# Nanobody substitutions against a Bacteroidota signal transducing protein

The target is a signal transducing protein from Bacteroidota: MRDWQSVFKDNREYRALIVKEVLEDLDMQPVIVNKKVSAYGFGNFEIFVAPDQVIRAIKIIKEEIKFE

The starting nanobody, numbered sequentially along its chain: QVQLQESGGGLVQAGGSLRLSCAASGHTSSINNMGWFRQAPGKEREFVGAIRWSGGSTSYADSVKDRFTISRDNAKNTVYLEMNNLKPEDTAVYYCAALGRFGNTPDGPLYIIYWGQGTQVTVSS

Modelled complex:
Amino acid sequence: MRDWQSVFKDNREYRALIVKEVLEDLDMQPVIVNKKVSAYGFGNFEIFVAPDQVIRAIKIIKEEIKFE
Amino acid sequence: QVQLQESGGGLVQAGGSLRLSCAASGHTSSINNMGWFRQAPGKEREFVGAIRWSGGSTSYADSVKDRFTISRDNAKNTVYLEMNNLKPEDTAVYYCAALGRFGNTPDGPLYIIYWGQGTQVTVSS
Repeated sequence: MRDWQSVFKDNREYRALIVKEVLEDLDMQPVIVNKKVSAYGFGNFEIFVAPDQVIRAIKIIKEEIKFE
Repeated sequence: QVQLQESGGGLVQAGGSLRLSCAASGHTSSINNMGWFRQAPGKEREFVGAIRWSGGSTSYADSVKDRFTISRDNAKNTVYLEMNNLKPEDTAVYYCAALGRFGNTPDGPLYIIYWGQGTQVTVSS
């Protein structure tokens, strides 16, 4: 996974889980990573995809997911 | 548009059980997943569990694994959350959520998350 890239980050786990579910539905094999550091609780949940999925994933997240 | 209505919340003793229901109406043919989230006062909304419409696979948060079960009935528009061995830390407003999948454009389908109004679950010690 050395070439995989972050396509979404949010400090709220539930939003990252929604993104992960959408990308899985589209067969992109997303990975969720908890990058919160222990000191002071800073950090985000991030979604990573393989390099050939990055452009498609970013477009879907930007244009095709509505958080109501 | 999809409308979600939760029911089954209430007051229960620690160690007890409760069954929540979520009925979906409206454009229910678009539903891809349904699930449950919860929010205690002063906390962020957290995932509880979900069921995929295709295949019926389920997933759960670690904190409720082995105690909570998600199922759907024959109507396919209703999801249940069976909560067993309840603990005071399970006290929260429980929200039903549905992930709708719409259309198939050259850029892919549109996804919309729908939320219910919530139902209070209170677990007393």

All structures and outcomes here come from computation, so the labels reflect predicted interfaces rather than measured affinities.

## CDR1 and CDR2 at target E21

Carrying N33Y/R52N, the binder forms a weaker predicted interaction than the starting design, which remains the incumbent. Target E21 originally takes a hydrogen bond from N33 in CDR1 and a salt bridge from R52 in CDR2. The candidate has no reliable pose, but removing a positive charge beside this glutamate is a plausible cost.

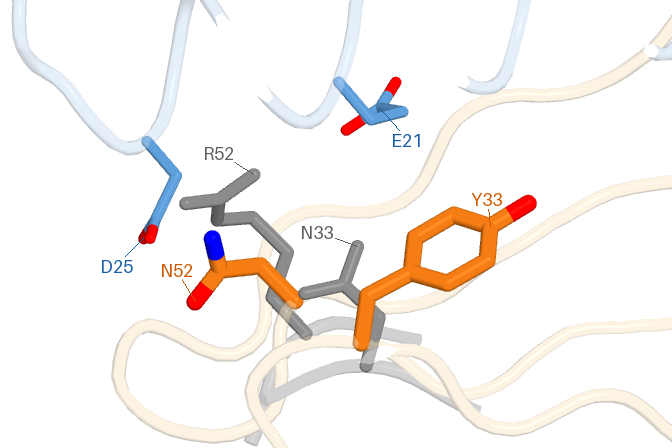
N33Y/R52N near target E21 and D25, with old side chains gray, new ones orange and target residues blue. Throughout, dashed lines are the polar contacts of just the one model drawn; the text goes by what most predictions agree on, which may be fewer bonds.

## CDR3 along the target's C-terminal stretch

The binder bearing G55S/P109Y is predicted to stick better and becomes the incumbent. Position 55 makes no lasting contact either way. In CDR3, P109 only grazes target E64, whereas Y109 lies against E64, I65 and K66. Binder L110 also gains a backbone hydrogen bond with target E64, and W115 bonds to the target's F67 backbone. The tyrosine's broader surface probably helps, though it is not tested alone.

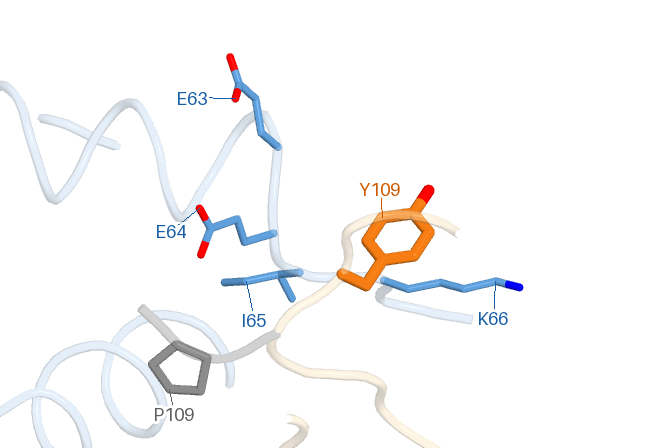
P109Y beside target E63 to K66, with the old binder laid onto the new pose.

N33H/G108Y/L110H/I112Q is predicted to reduce affinity. In the incumbent, L110 touches target L26 and E64, while I112 rests against target K66. Both become more polar, alongside changes near target E21 and E63. With no dependable pose, the cause stays open.

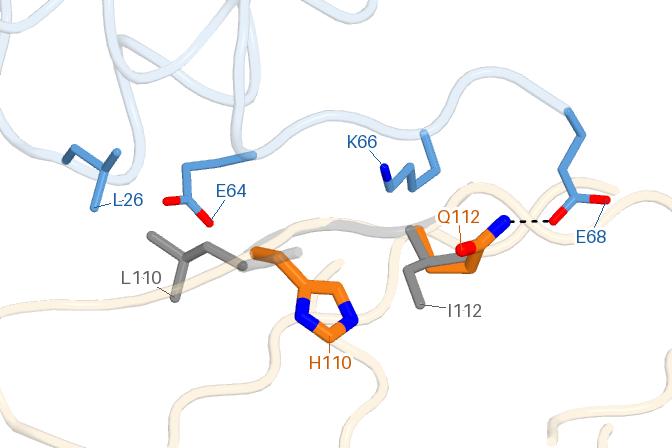
L110H/I112Q with target L26, E64, K66 and E68.

With L110M/I112V, the modelled interaction is weaker than the incumbent's. Both side chains stay hydrophobic, yet the candidate cannot be placed with confidence. Hydrophobicity alone apparently does not preserve the fit against target L26, E64 and K66.

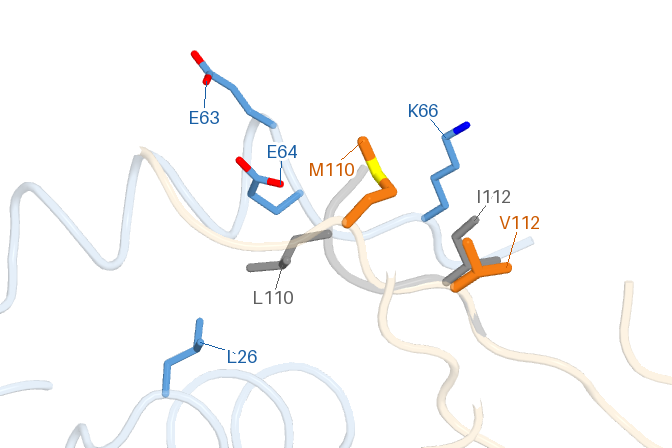
L110M/I112V with target L26, E63, E64 and K66.

The N32Y/Y109G/Y111F/I113V binder is expected to stick far worse, and its pose is uncertain. Binder N32 and Y111 both hydrogen-bond to target D25 in the incumbent. Phenylalanine lacks Y111's hydroxyl, glycine removes the ring at 109, and valine shortens I113, which sits against target I18 and F67. Any of these could contribute.

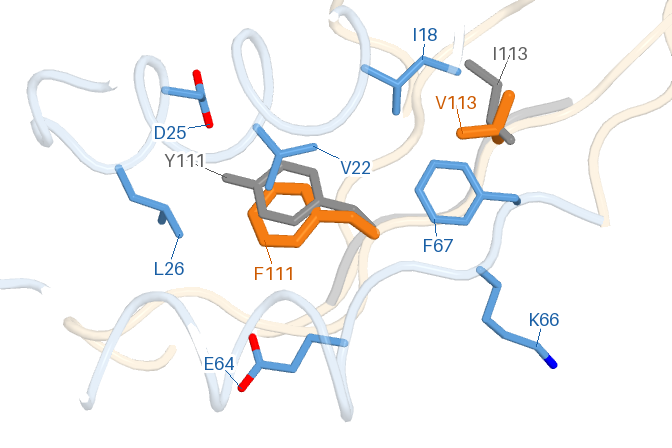
Y111F/I113V with target I18, V22, D25, L26 and F67.

N32G/G108D/Y109F/I112Y comes out as strongly affinity-reducing in the prediction, with no trustworthy pose. Glycine gives up N32's hydrogen bond to target D25, and aspartate at 108 could be repelled by target E63 and E64. The aromatic substitutions alter the residues facing target K66, but their effect cannot be separated.

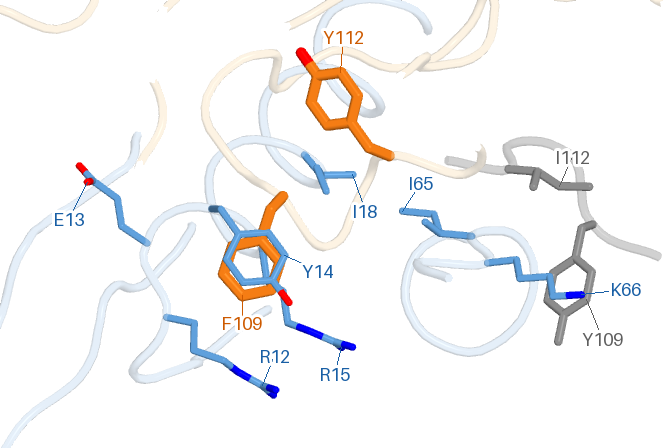
Y109F/I112Y near target Y14, I18, I65 and K66, with the variant laid onto the incumbent's pose.

Carrying G108N/Y111M/I112E/I113F, the binder forms a far weaker predicted interaction. The incumbent's Y111 nestles against target V22, D25, L26 and I65, and both it and I113 make backbone hydrogen bonds with target K66. Reshaping these side chains may unseat that strand-like pairing, although no convincing pose emerges to show it.

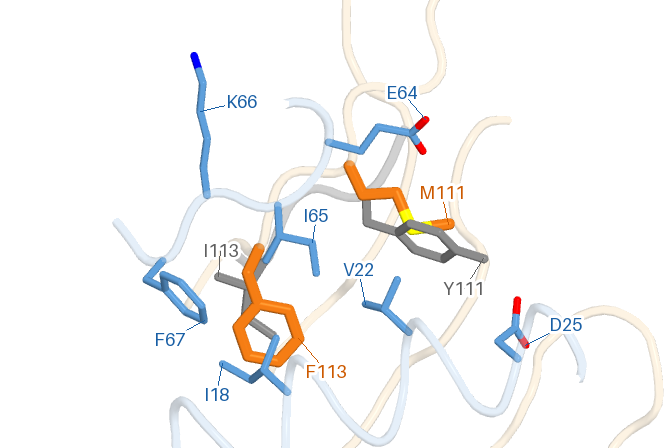
Y111M/I113F with target I18, V22, D25, K66 and F67.

The binder bearing Y109T/I112K is predicted to stick worse than the incumbent. Threonine offers less surface to target E64, I65 and K66 than tyrosine does, and lysine replaces the isoleucine against K66. The placement is unreliable, and neither substitution can be singled out.

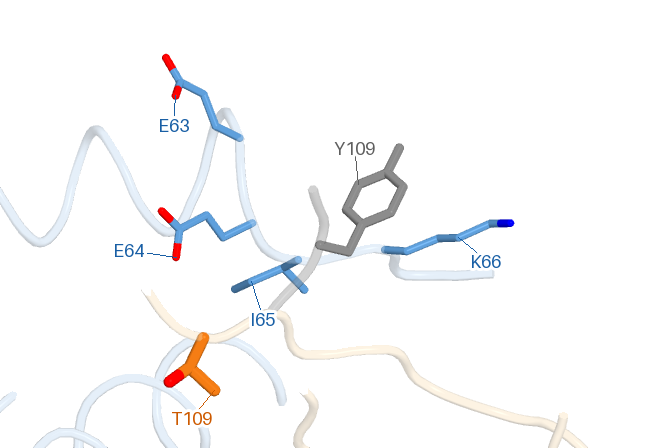
Y109T beside target E63 to K66, with the variant laid onto the incumbent's pose.

For L99I/Y109F, the prediction is reduced affinity and an unresolved pose. L99 in CDR3 touches target E21 and V22, and isoleucine moves its branch point closer to the backbone. Phenylalanine keeps the ring at 109 but drops the hydroxyl. The known contacts do not explain why such conservative changes lose.

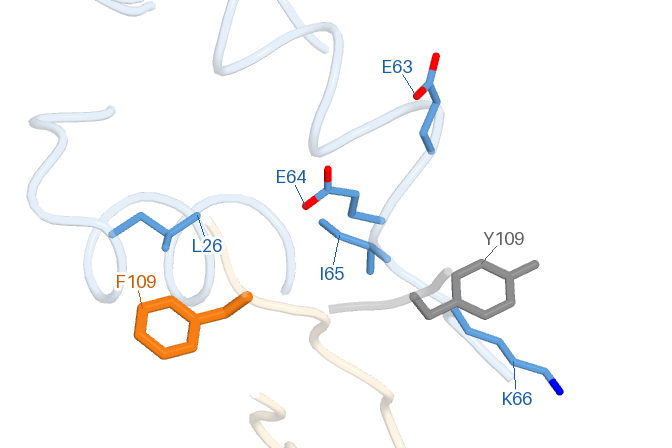
Y109F near target L26 and E63 to K66, with the variant laid onto the incumbent's pose.

With N32D/Y109R/L110P/Y111W, the computed interaction is far weaker and the pose doubtful. Aspartate puts a negative charge beside target D25, and tryptophan may crowd Y111's site. Proline lacks an amide hydrogen and restricts the backbone where L110 pairs with target E64. Arginine's own effect is hidden among these changes.

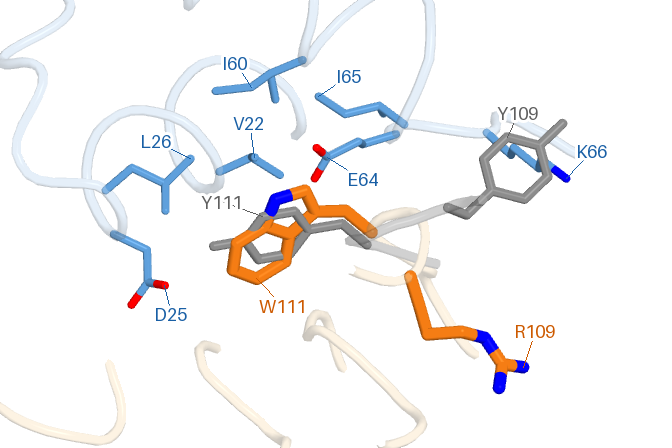
Y111W/Y109R with target V22, D25, L26 and E64 to K66.

The Y111D/I112L binder is expected to stick far worse. Leucine is a modest change beside target K66, but aspartate replaces the ring against target V22 and L26 with a charge near D25. That seems the likelier problem, though there is no reliable pose to inspect.

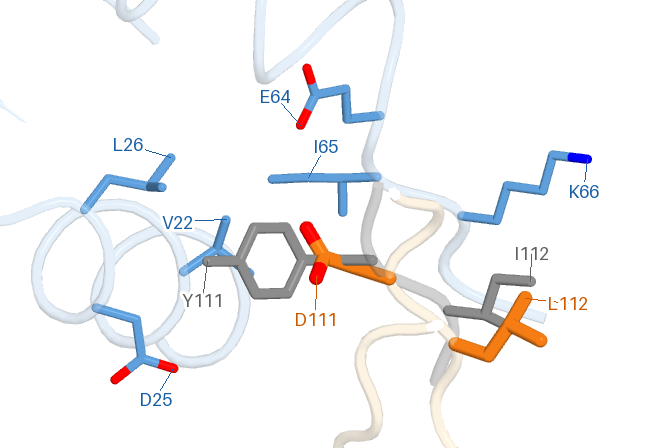
Y111D/I112L with target V22, D25, L26 and K66.

Y109G/L110Q is predicted to lower affinity, and the binder finds no clear position. Glycine removes the side chain lying along target E64 to K66, which may also loosen the loop, while glutamine replaces the leucine touching target L26.

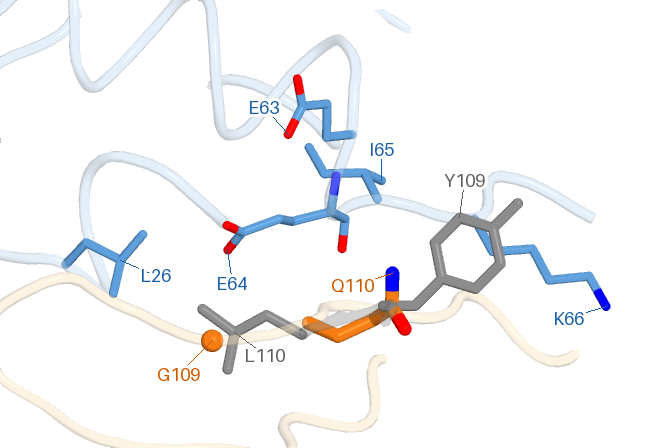
Y109G/L110Q near target L26 and E63 to K66, with the variant laid onto the incumbent's pose.

## CDR1 and CDR3 around the target's acidic residues

Carrying N32L/L110K, the binder forms a stronger predicted interaction and becomes the incumbent. L32 trades a hydrogen bond to target D25 for close packing. K110 leaves target L26 but keeps its contact and backbone bond with E64, where a positive charge plausibly suits the acidic surroundings. Binder R52 gains a salt bridge to target E24, and R101 settles against D25. Meanwhile, binder N33 loses its packing against target E21, and W115 its bond to F67.

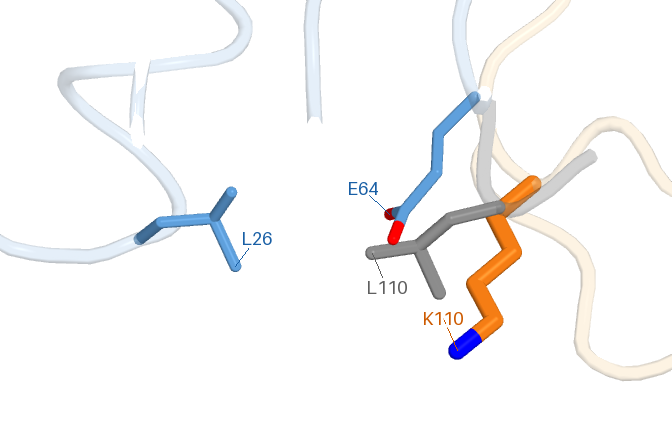
L110K with target L26 and E64.

The binder bearing S29F/N33S/Y109R/I112K is predicted to stick better still and takes over. Position 29 has no steady contact before or after, and S33 merely brushes target E21, giving up a hydrogen bond. R109 reaches the backbone of target K62 and I65 with hydrogen bonds and lies along E63, E64 and K66. K112 keeps isoleucine's contact with K66, presumably through its hydrocarbon stem.

Binder Y111 gains contact with target E64 but loses its hydrogen bond to D25, while L99 and R101 lose packing against V22 and D25, respectively. Y109R and I112K both appear in earlier losing candidates, so the accompanying residues evidently matter.

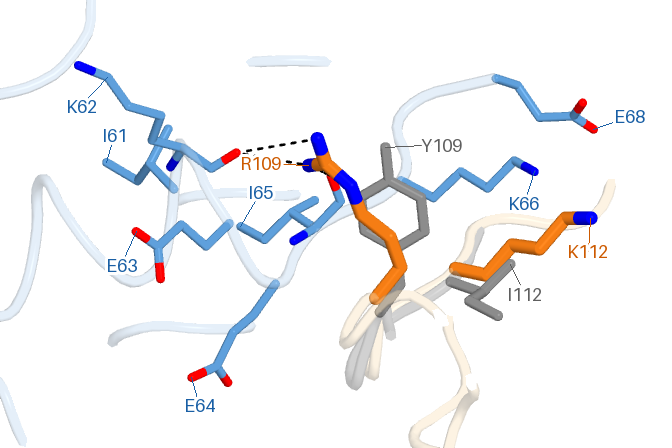
Y109R/I112K with target I61 to K66 and E68.

L32V/D107S is predicted to enhance affinity, making it the new incumbent. Valine keeps leucine's contact with target D25. D107 only skims target E63 and serine makes no steady contact, so the benefit may come from removing a repulsive charge. Binder E44 gains a salt bridge to target K36, and L99 regains V22. R109 shifts onto target L26, giving up E63 and its bonds to the K62 and I65 backbone.

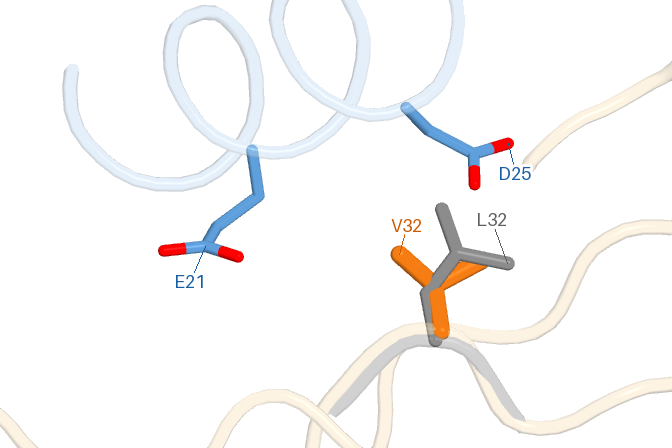
L32V with target E21 and D25.

## Side chains facing target E21 to L26

With R52K/R101N, the modelled interaction is weaker than the incumbent's. K52 preserves arginine's salt bridges to target E21 and E24. N101, however, hardly reaches target D25, where R101 forms a salt bridge, and binder R109 loses its bridge to target E64. The contacts point toward position 101 as the likelier cause.

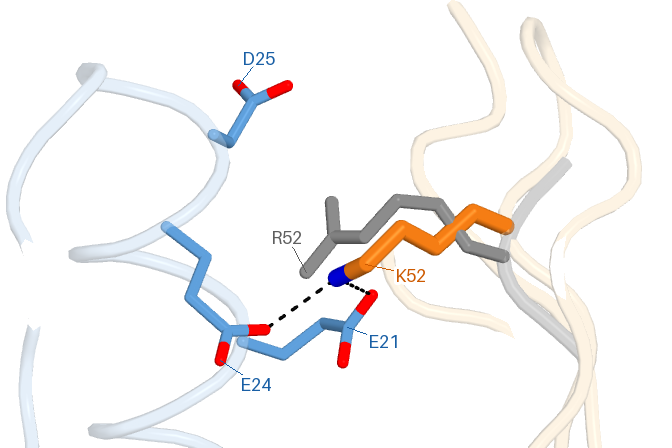
R52K with target E21, E24 and D25.

The V32Y/Y111A binder is expected to stick far worse and has no credible pose. In the incumbent, Y111 covers target V22 and L26 and once again hydrogen-bonds to D25. Alanine's methyl group cannot do either job, and tyrosine at 32 adds bulk beside the same aspartate.

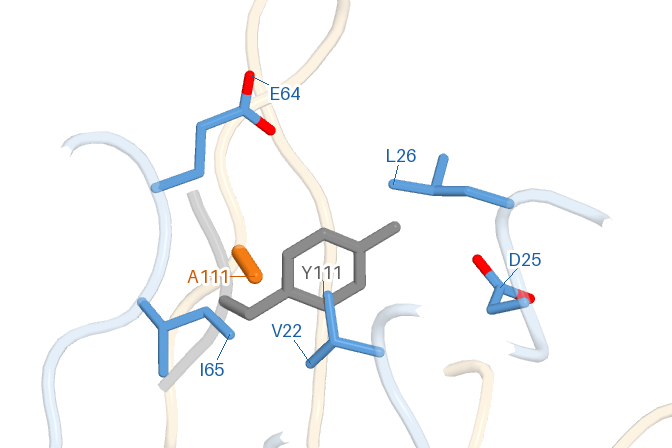
Y111A with target V22, D25, L26, E64 and I65.

## The whole interface

The best design carries S29F/N32V/N33S/G55S/D107S/Y109R/L110K/I112K, has a confidently modelled interface, and is predicted to bind far better than the start: QVQLQESGGGLVQAGGSLRLSCAASGHTFSIVSMGWFRQAPGKEREFVGAIRWSSGSTSYADSVKDRFTISRDNAKNTVYLEMNNLKPEDTAVYYCAALGRFGNTPSGRKYKIYWGQGTQVTVSS

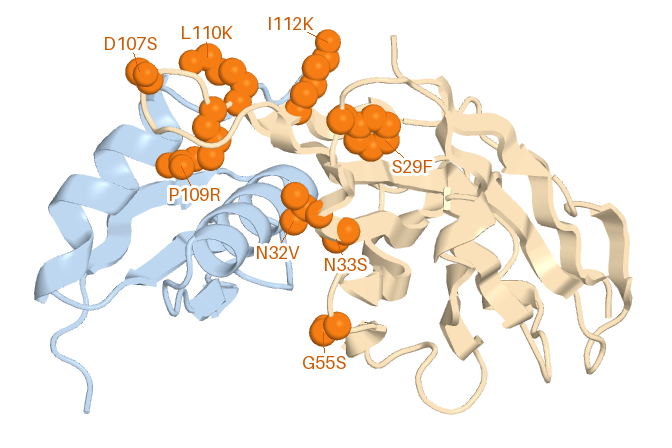
The final complex, with the target pale blue, the binder pale orange and side chains that differ from the start as orange spheres.

The predictions favor a hydrophobic center held in place by CDR3 backbone pairing with target E64 and K66. Keep binder Y111 against target V22, D25 and L26, flanked by L99 at E21 and V22 and by I113 at I18 and F67. Framework aromatics F37, F47 and W115 cover target Y14 and L17.

Around that center, they favor complementary charge: binder R52 for target E21 and E24, R101 for D25, R109 for E64, and E44 for K36. Lysine is accommodated at 110 and 112, and valine or leucine at 32.

The main thing to avoid is replacing Y111, since every candidate that does so is predicted to bind far worse. Proline at 110 and acidic residues at 32, 107 or 108 also look unfavorable. Because substitutions are always tested in combination, these preferences remain inferences about individual positions.